Researcher: A proline, with its rigid ring, starts a helix at this site, flanked by loops. The target is a polymerase beta nucleotidyltransferase domain-containing protein from Oscillospiraceae: MRIFPRRCEGADTLKYIFPSMQKEVQKVIDVIKSIDCIQRIIIFGSAVTLNCGMRSDLDIAVDAPGITDEDEFLRIIRPIKRAVDVETDIIHYNSIQSELLLNEINTKGVDVYDNRVC

The starting design is a 91-residue minibinder: SIEEEMERAEESGDYDKFIELAEKALNLVKRLVEIDPESKEFLEATANLAWNLQYLYSYNDLTKKQKKKVEKIDDQLREYASIAQEVLERQ

Computed backbone of the complex, before any changes:
Amino acid sequence: MRIFPRRCEGADTLKYIFPSMQKEVQKVIDVIKSIDCIQRIIIFGSAVTLNCGMRSDLDIAVDAPGITDEDEFLRIIRPIKRAVDVETDIIHYNSIQSELLLNEINTKGVDVYDNRVC
Amino acid sequence: SIEEEMERAEESGDYDKFIELAEKALNLVKRLVEIDPESKEFLEATANLAWNLQYLYSYNDLTKKQKKKVEKIDDQLREYASIAQEVLERQ
């Protein structure tokens, strides 16, 4: 989306997130910094498109390659769910089987946290 | 430009002026989509309005009346933003 205005507060990557979601995404970043097994947080869906309304859902992909058990994943992401005040859909990036969904995340998604490069 | 005027109104705290400008920008979006929904002018006007409206709403202390006006403009903008998004996703 090259025609978006790029004003934001906080992390530099938030300039690609629609403003109604920027504060919620910052809450996610702040919470997950204490969760060592999470390597990346990727925002996708409407929050990174013109379809982001003021009451849109927040779609989050969590890259946590050391987690292979779904019940453990759900426990790990619970702090994220508690921190945000909007409807969220949180998926485990490493468990995605839909090729179409994976391609959407990889081409349109915005990496808002990446601990792999530290 | 109307985008620059809106930004200045926000920076000075004149949110009623911002909202007046946003209403004019929405009317421009409506006219531009009828002329050419694939035009750079339509796409930019729509994207700029959508962003600036949400930025004002998210980062400023608006009165309840001002919040409702912003929400109404954003609701009306959704149809045009959807059209613009589809154009941006096509080849």

Modeller: Every structure and binding outcome here comes from computation, not from the bench. Mutations are always in the binder, and the residues they touch are the target's.

Researcher: In binder helix 4, Ala84 grazes target Leu50, Leu88 rests against it, and Glu89 pairs with Lys108. Should Ala84→Phe/Leu88→Glu/Glu89→Pro bind worse than the start?

Modeller: Yes, far worse by prediction, with no reliable pose. Proline may disrupt the helix, and glutamate is a poor partner for leucine.

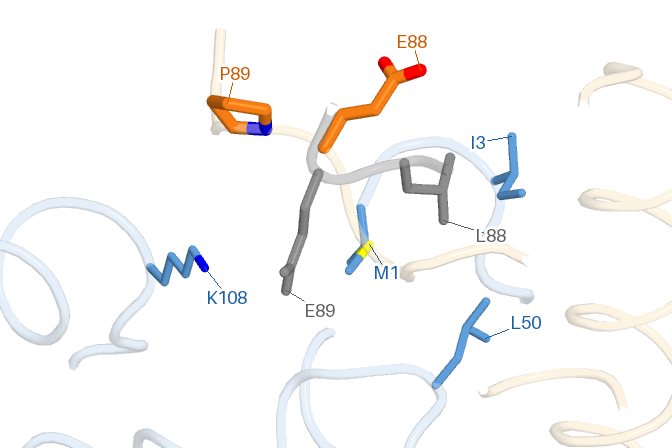
Leu88→Glu/Glu89→Pro laid onto the earlier pose near Leu50 and Lys108, with old side chains gray, new ones orange and target residues blue. Only one of the repeated predictions is pictured each time, with dashes for its possible hydrogen bonds; the discussion ignores those that don't recur across predictions.

Researcher: Leu43, in helix 3, has no stable contact, Ala81 touches target Leu50, and Glu89 meets Lys108. True or false: Leu43→Val/Ala81→Phe/Glu89→Arg changes binding very little.

Modeller: False; predicted binding deteriorates sharply, and the placement is uncertain. Phenylalanine may crowd Leu50, while arginine could repel Lys108.

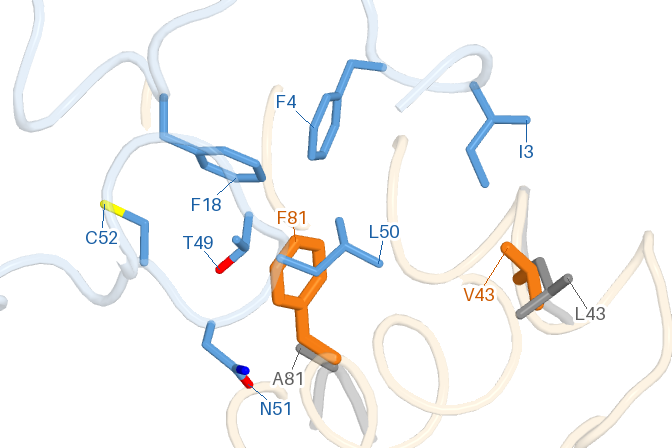
Ala81→Phe/Leu43→Val laid onto the earlier pose near target Ile3, Phe18 and Leu50.

Researcher: Gln54 touches target Phe18, Pro19 and Met54 and hydrogen-bonds to Ser20 and Cys52. Tyr55 contacts Arg7, Glu9 and Pro19, and Arg78 bonds to the Leu50 and Cys52 backbone. What is expected of Gln54→Asp/Tyr55→Lys/Arg78→Leu?

Modeller: Likely impaired binding. Asp54 keeps Ser20 but loses Cys52 and Met54, Lys55 retains only Pro19, and Leu78 just touches Asn51. The lost hydrogen bonds may together explain it.

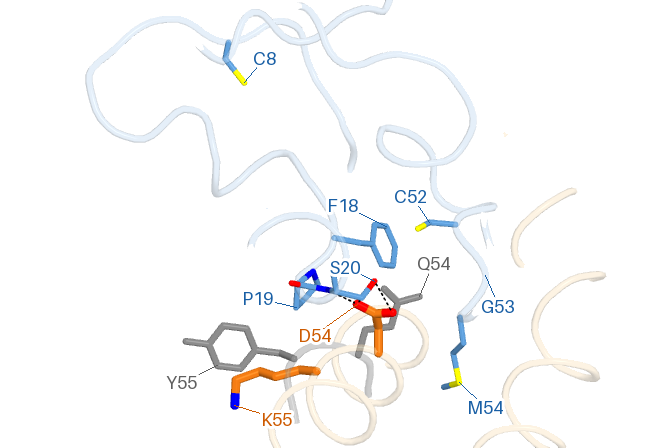
Gln54→Asp/Tyr55→Lys beside target Pro19, Ser20 and Cys52.

Researcher: Glu44 has no regular partner, Gln54 bridges target Ser20 and Cys52, and Tyr59 contacts Glu9, Gln22 and Lys23. Does Glu44→Lys/Gln54→Ser/Tyr59→Met outperform the start?

Modeller: No, it is predicted to be on par. Lys44 stays free, Met59 touches Gln22, and Ser54 keeps Phe18, Pro19 and the Ser20 bonds, which may suffice here. The starting design stays.

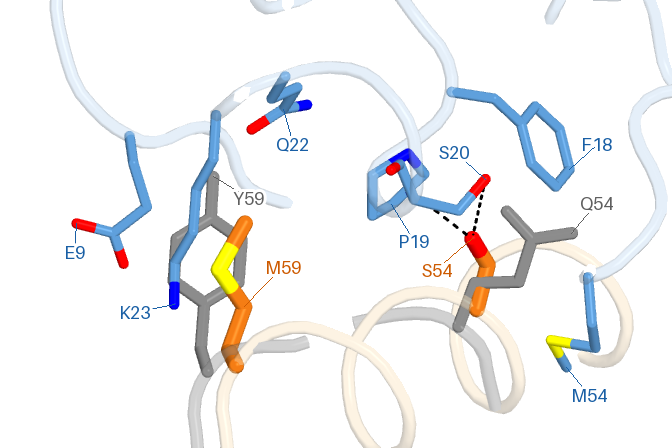
Gln54→Ser/Tyr59→Met beside target Pro19, Ser20 and Gln22.

Researcher: Along helix 4, Asp74 touches target Met54, Ala81 touches Leu50, and Glu89 pairs with Lys108. Does Asp74→Tyr/Ala81→Asn/Glu89→Asp make a better or a worse binder?

Modeller: A better one, by prediction, and all three mutations carry forward. Tyr74 and Asn81 keep the old contacts and hydrogen-bond to the Cys52 and Leu50 backbone respectively, while Arg78 lets go of both. Asp89 preserves the salt bridge. Loops often leave backbone groups free to bond, which may favor this combination.

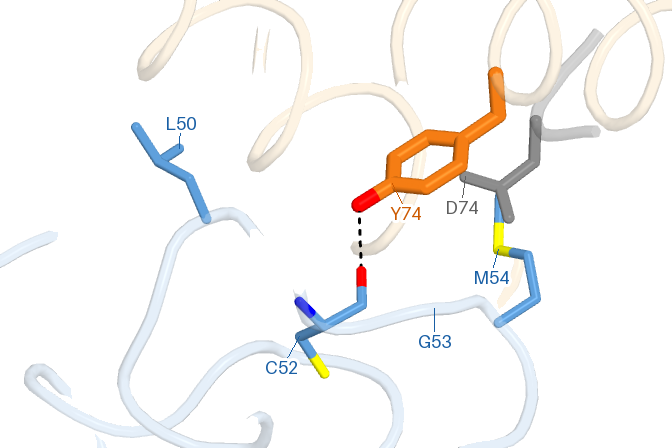
Asp74→Tyr beside target Cys52, Gly53 and Met54.

Researcher: Ala47 touches target Ile3, Gln54 bonds to Ser20, Cys52 and now Gly53, and Tyr55 spans Arg7 to Glu9, plus Pro19. Should Ala47→Leu/Gln54→Thr/Tyr55→Lys bind worse than the best design so far?

Modeller: Yes, much worse in the prediction, with no trustworthy arrangement. Threonine lacks glutamine's reach and lysine lacks tyrosine's ring, so two central contacts may suffer together.

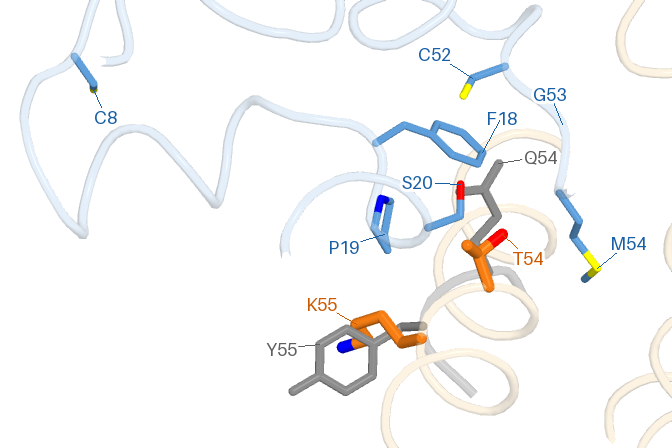
Gln54→Thr/Tyr55→Lys near target Pro19, Ser20 and Cys52.

Researcher: Ala50 brushes target Phe18 and Leu50, Ser58's backbone bonds to Lys23, and Leu88 now touches Met1 and Ile3. True or false: Ala50→Tyr/Ser58→Glu/Leu88→Met changes little.

Modeller: False; modelled binding deteriorates. Tyr50 gains Cys52, Glu58 reaches Pro19 and Ser20, and Met88 trades Met1 for Leu50. But binder Asn48 and Trp51 lose target Arg6, so the added bulk may shift the fit.

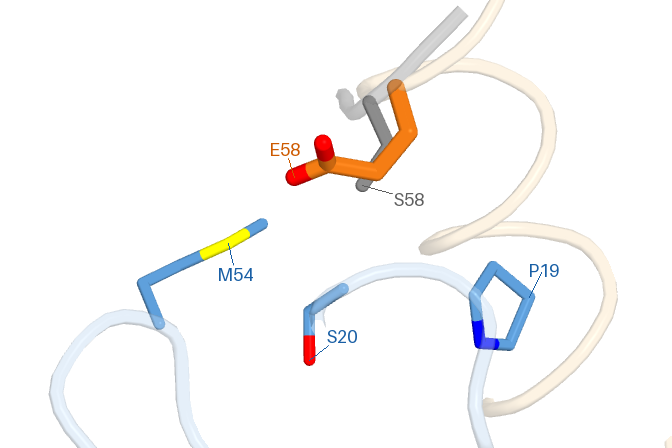
Ser58→Glu beside target Pro19 and Ser20.

Researcher: Leu43 now touches target Met1, Tyr74 holds Cys52 and Met54, and Ala84 skims Leu50. What is the forecast for Leu43→Met/Tyr74→Glu/Ala84→Ser?

Modeller: Likely severely impaired. Met43 loses its partner, Ser84 changes little, and Glu74 bonds to the Met54 backbone instead of Cys52. Tyrosine's ring and reach may be missed.

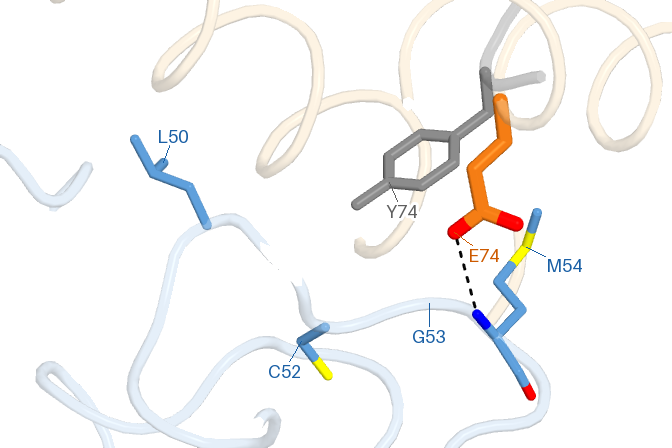
Tyr74→Glu beside target Cys52 and Met54.

Researcher: Glu10, in helix 1, pairs with target Arg7, Tyr55 contacts Arg7 to Glu9 and Pro19, and Asn81 bonds to Leu50. Does Glu10→Leu/Tyr55→Glu/Asn81→Ile beat the best design so far?

Modeller: No, it is predicted to underperform badly. Leu10 loses the salt bridge, Glu55 keeps only Pro19, and Ile81 touches Leu50 without bonding. The grip on both loops probably loosens.

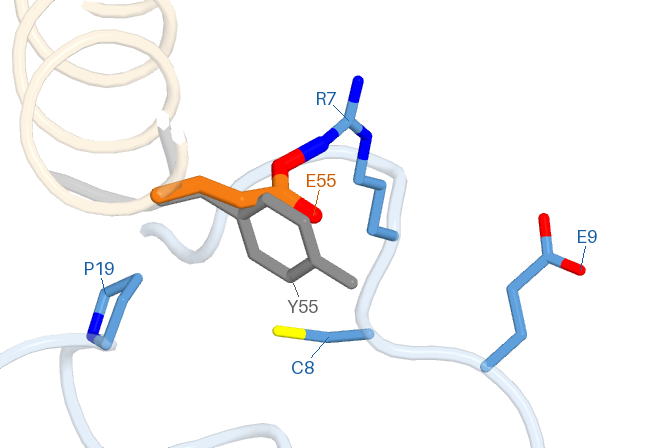
Tyr55→Glu beside target Arg7, Glu9 and Pro19.

Researcher: Glu10 pairs with target Arg7, Glu44 now touches Met1, and Asn81 holds Leu50. Is Glu10→Asp/Glu44→Phe/Asn81→Glu better or worse?

Modeller: Far worse, as computed, and no dependable pose emerges. Aspartate may fall short of Arg7, and glutamate cannot donate a hydrogen bond to a backbone carbonyl as asparagine can.

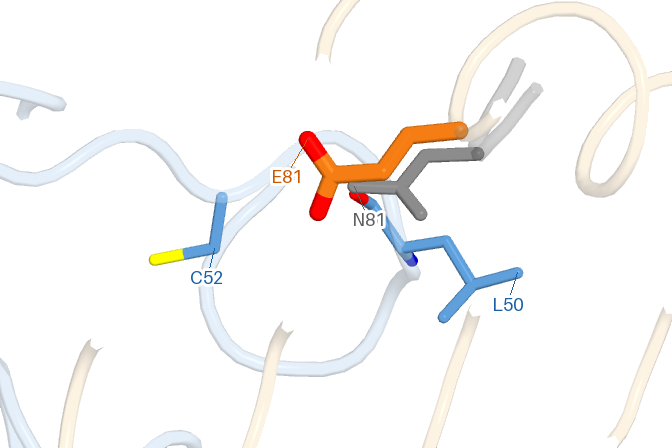
Asn81→Glu near target Leu50 and Cys52.

Researcher: Glu10 meets target Arg7, Ala50 lightly touches Phe18 and Leu50, and Gln54 links Ser20, Cys52 and Gly53. Should Glu10→Ala/Ala50→Val/Gln54→Glu bind worse?

Modeller: Yes, predicted binding drops steeply, leaving the pose unresolved. Alanine cannot form the salt bridge, and glutamate may bury a charge where a neutral hydrogen-bond donor fits.

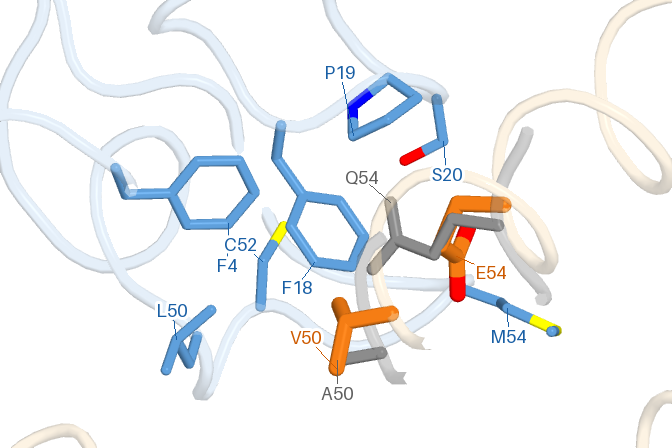
Gln54→Glu/Ala50→Val near target Phe18, Ser20 and Cys52.

Researcher: Val70 grazes target Met54, Arg78 grazes Gly53 and Met54, and Leu88 covers Met1 and Ile3. True or false: Val70→Leu/Arg78→Lys/Leu88→Val makes little difference.

Modeller: False; binding is expected to deteriorate. Leu70 and Lys78 find no lasting partners, and Val88 keeps only Ile3. Small packing losses may add up.

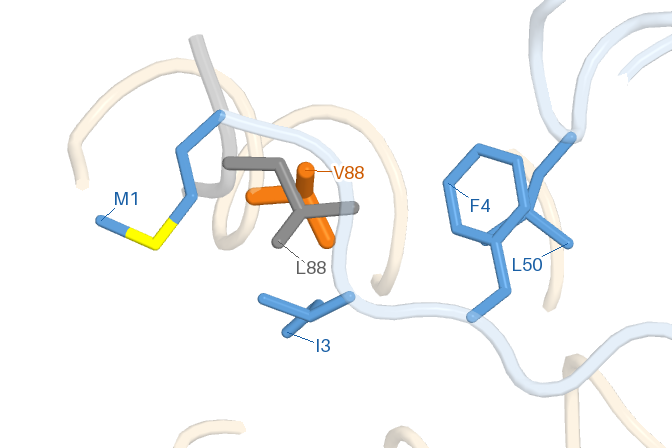
Leu88→Val beside target Met1 and Ile3.

Researcher: Asn52 hydrogen-bonds to target Arg7, Tyr74 holds Cys52 and Met54, and Ala84 brushes Leu50. What is expected of Asn52→Glu/Tyr74→Ala/Ala84→Ser?

Modeller: Likely greatly impaired binding. Glu52 gains a salt bridge to Arg7 and Ser84 still brushes Leu50, but Ala74 loses Cys52 and hardly reaches Met54. That loss may outweigh the new charge pair.

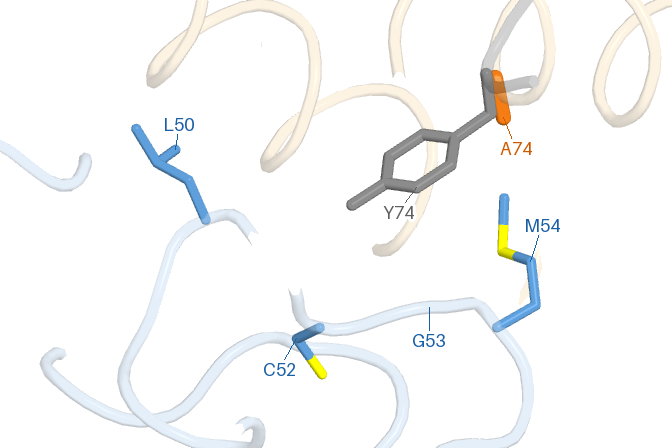
Tyr74→Ala beside target Cys52 and Met54.

Researcher: Glu44 touches target Met1, Tyr74 contacts Cys52 and Met54, and Ser82 skims Asn51. Does Glu44→Met/Tyr74→Arg/Ser82→Arg outperform the best design so far?

Modeller: No, it falls far behind in the prediction. Met44 moves to Phe4, Arg82 adds nothing, and Arg74 touches Met54 without bonding to Cys52. Length alone seems not to replace tyrosine.

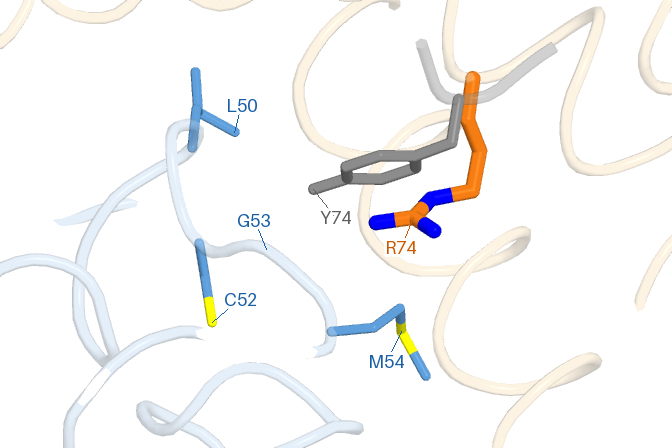
Tyr74→Arg beside target Cys52 and Met54.

Researcher: Tyr57 lies against target Met54, Ser58's backbone bonds to Lys23, and Arg78 just reaches Gly53 and Met54. Is Tyr57→Lys/Ser58→Val/Arg78→Met better or worse?

Modeller: Better, as modelled, so all three carry forward. Lys57 keeps Met54, Val58 nestles against Pro19 and Lys23, and Met78 lies along Asn51 and Gly53. Closer nonpolar packing is a plausible cause, though no single mutation can be credited.

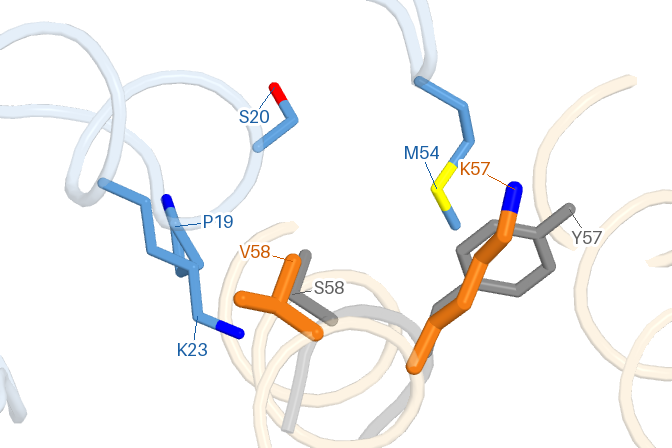
Ser58→Val/Tyr57→Lys beside target Pro19, Lys23 and Met54.

Researcher: Leu43 is unpartnered again, Gln54 bonds to target Ser20, Cys52 and Gly53, and Val58 touches Pro19 and Lys23. Should Leu43→Tyr/Gln54→Arg/Val58→Phe bind worse than the best design so far?

Modeller: Yes, far worse by prediction, without a credible placement. All three side chains grow, and those at 54 and 58 may crowd Pro19.

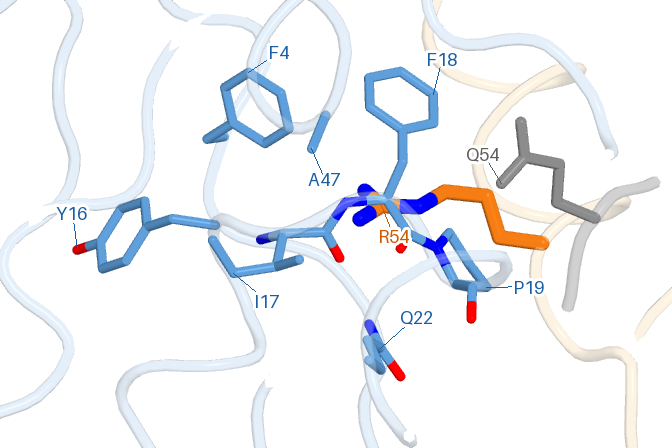
Gln54→Arg laid onto the earlier pose near target Phe18, Pro19 and Gln22.

Researcher: Tyr55 spans target Arg7 to Glu9 and Pro19, Val58 touches Pro19 and Lys23, and Gln85 contacts Thr49 to Asn51, bonding to Leu50's backbone. True or false: Tyr55→Ser/Val58→Thr/Gln85→Arg changes little.

Modeller: False; computed binding deteriorates greatly, and no pose is convincing. Serine and threonine may offer Pro19 too little nonpolar surface, and arginine may fit the Leu50 loop poorly.

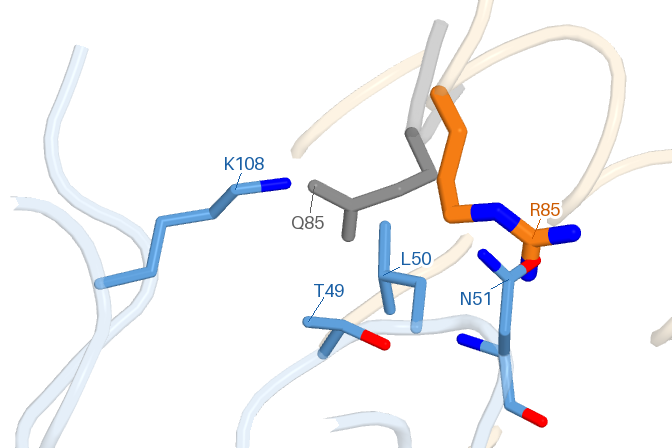
Gln85→Arg laid onto the earlier pose near target Thr49, Leu50 and Asn51.

Researcher: Which design is best overall?

Modeller: The one with Tyr57→Lys/Ser58→Val/Asp74→Tyr/Arg78→Met/Ala81→Asn/Glu89→Asp. It has a confidently modelled interface and is predicted to bind far better than the start: SIEEEMERAEESGDYDKFIELAEKALNLVKRLVEIDPESKEFLEATANLAWNLQYLKVYNDLTKKQKKKVEKIYDQLMEYNSIAQEVLDRQ

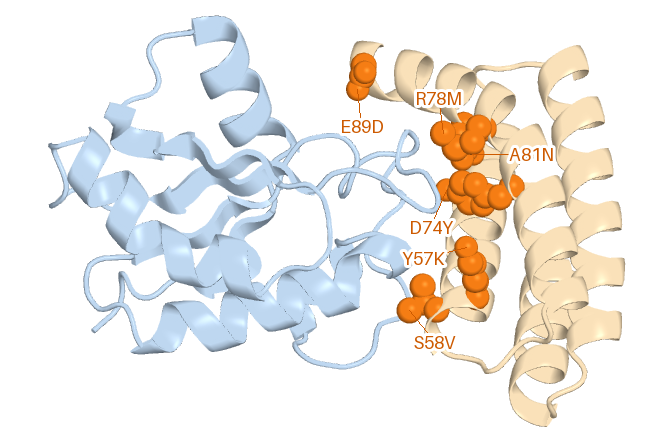
The final complex, with the target pale blue, the binder pale orange and side chains that differ from the start as orange spheres.

Researcher: What does this target want from a binder?

Modeller: Mutations came in groups, so these preferences are inferences. On binder helix 3, the predictions favor aromatic Trp51, never mutated, across target Phe4, Arg6 and Lys15 to Pro19, with Tyr55 bonding to Glu9. Position 54 suits a neutral hydrogen bonder such as glutamine, with serine tolerated, and 58 suits compact, nonpolar valine.

On helix 4, they favor Tyr74, Asn81 and Gln85 bonding to the backbone of the target's Leu50 to Cys52 loop, with Met78 alongside and Leu88 against Ile3. At the edges, Glu10 and Asp89 balance target Arg7 and Lys108.

They disfavor replacing Tyr55, Tyr74 or Glu10, charge at 54, large side chains at 58, proline or arginine at 89, and a residue at 81 that is bulky and unable to donate a hydrogen bond.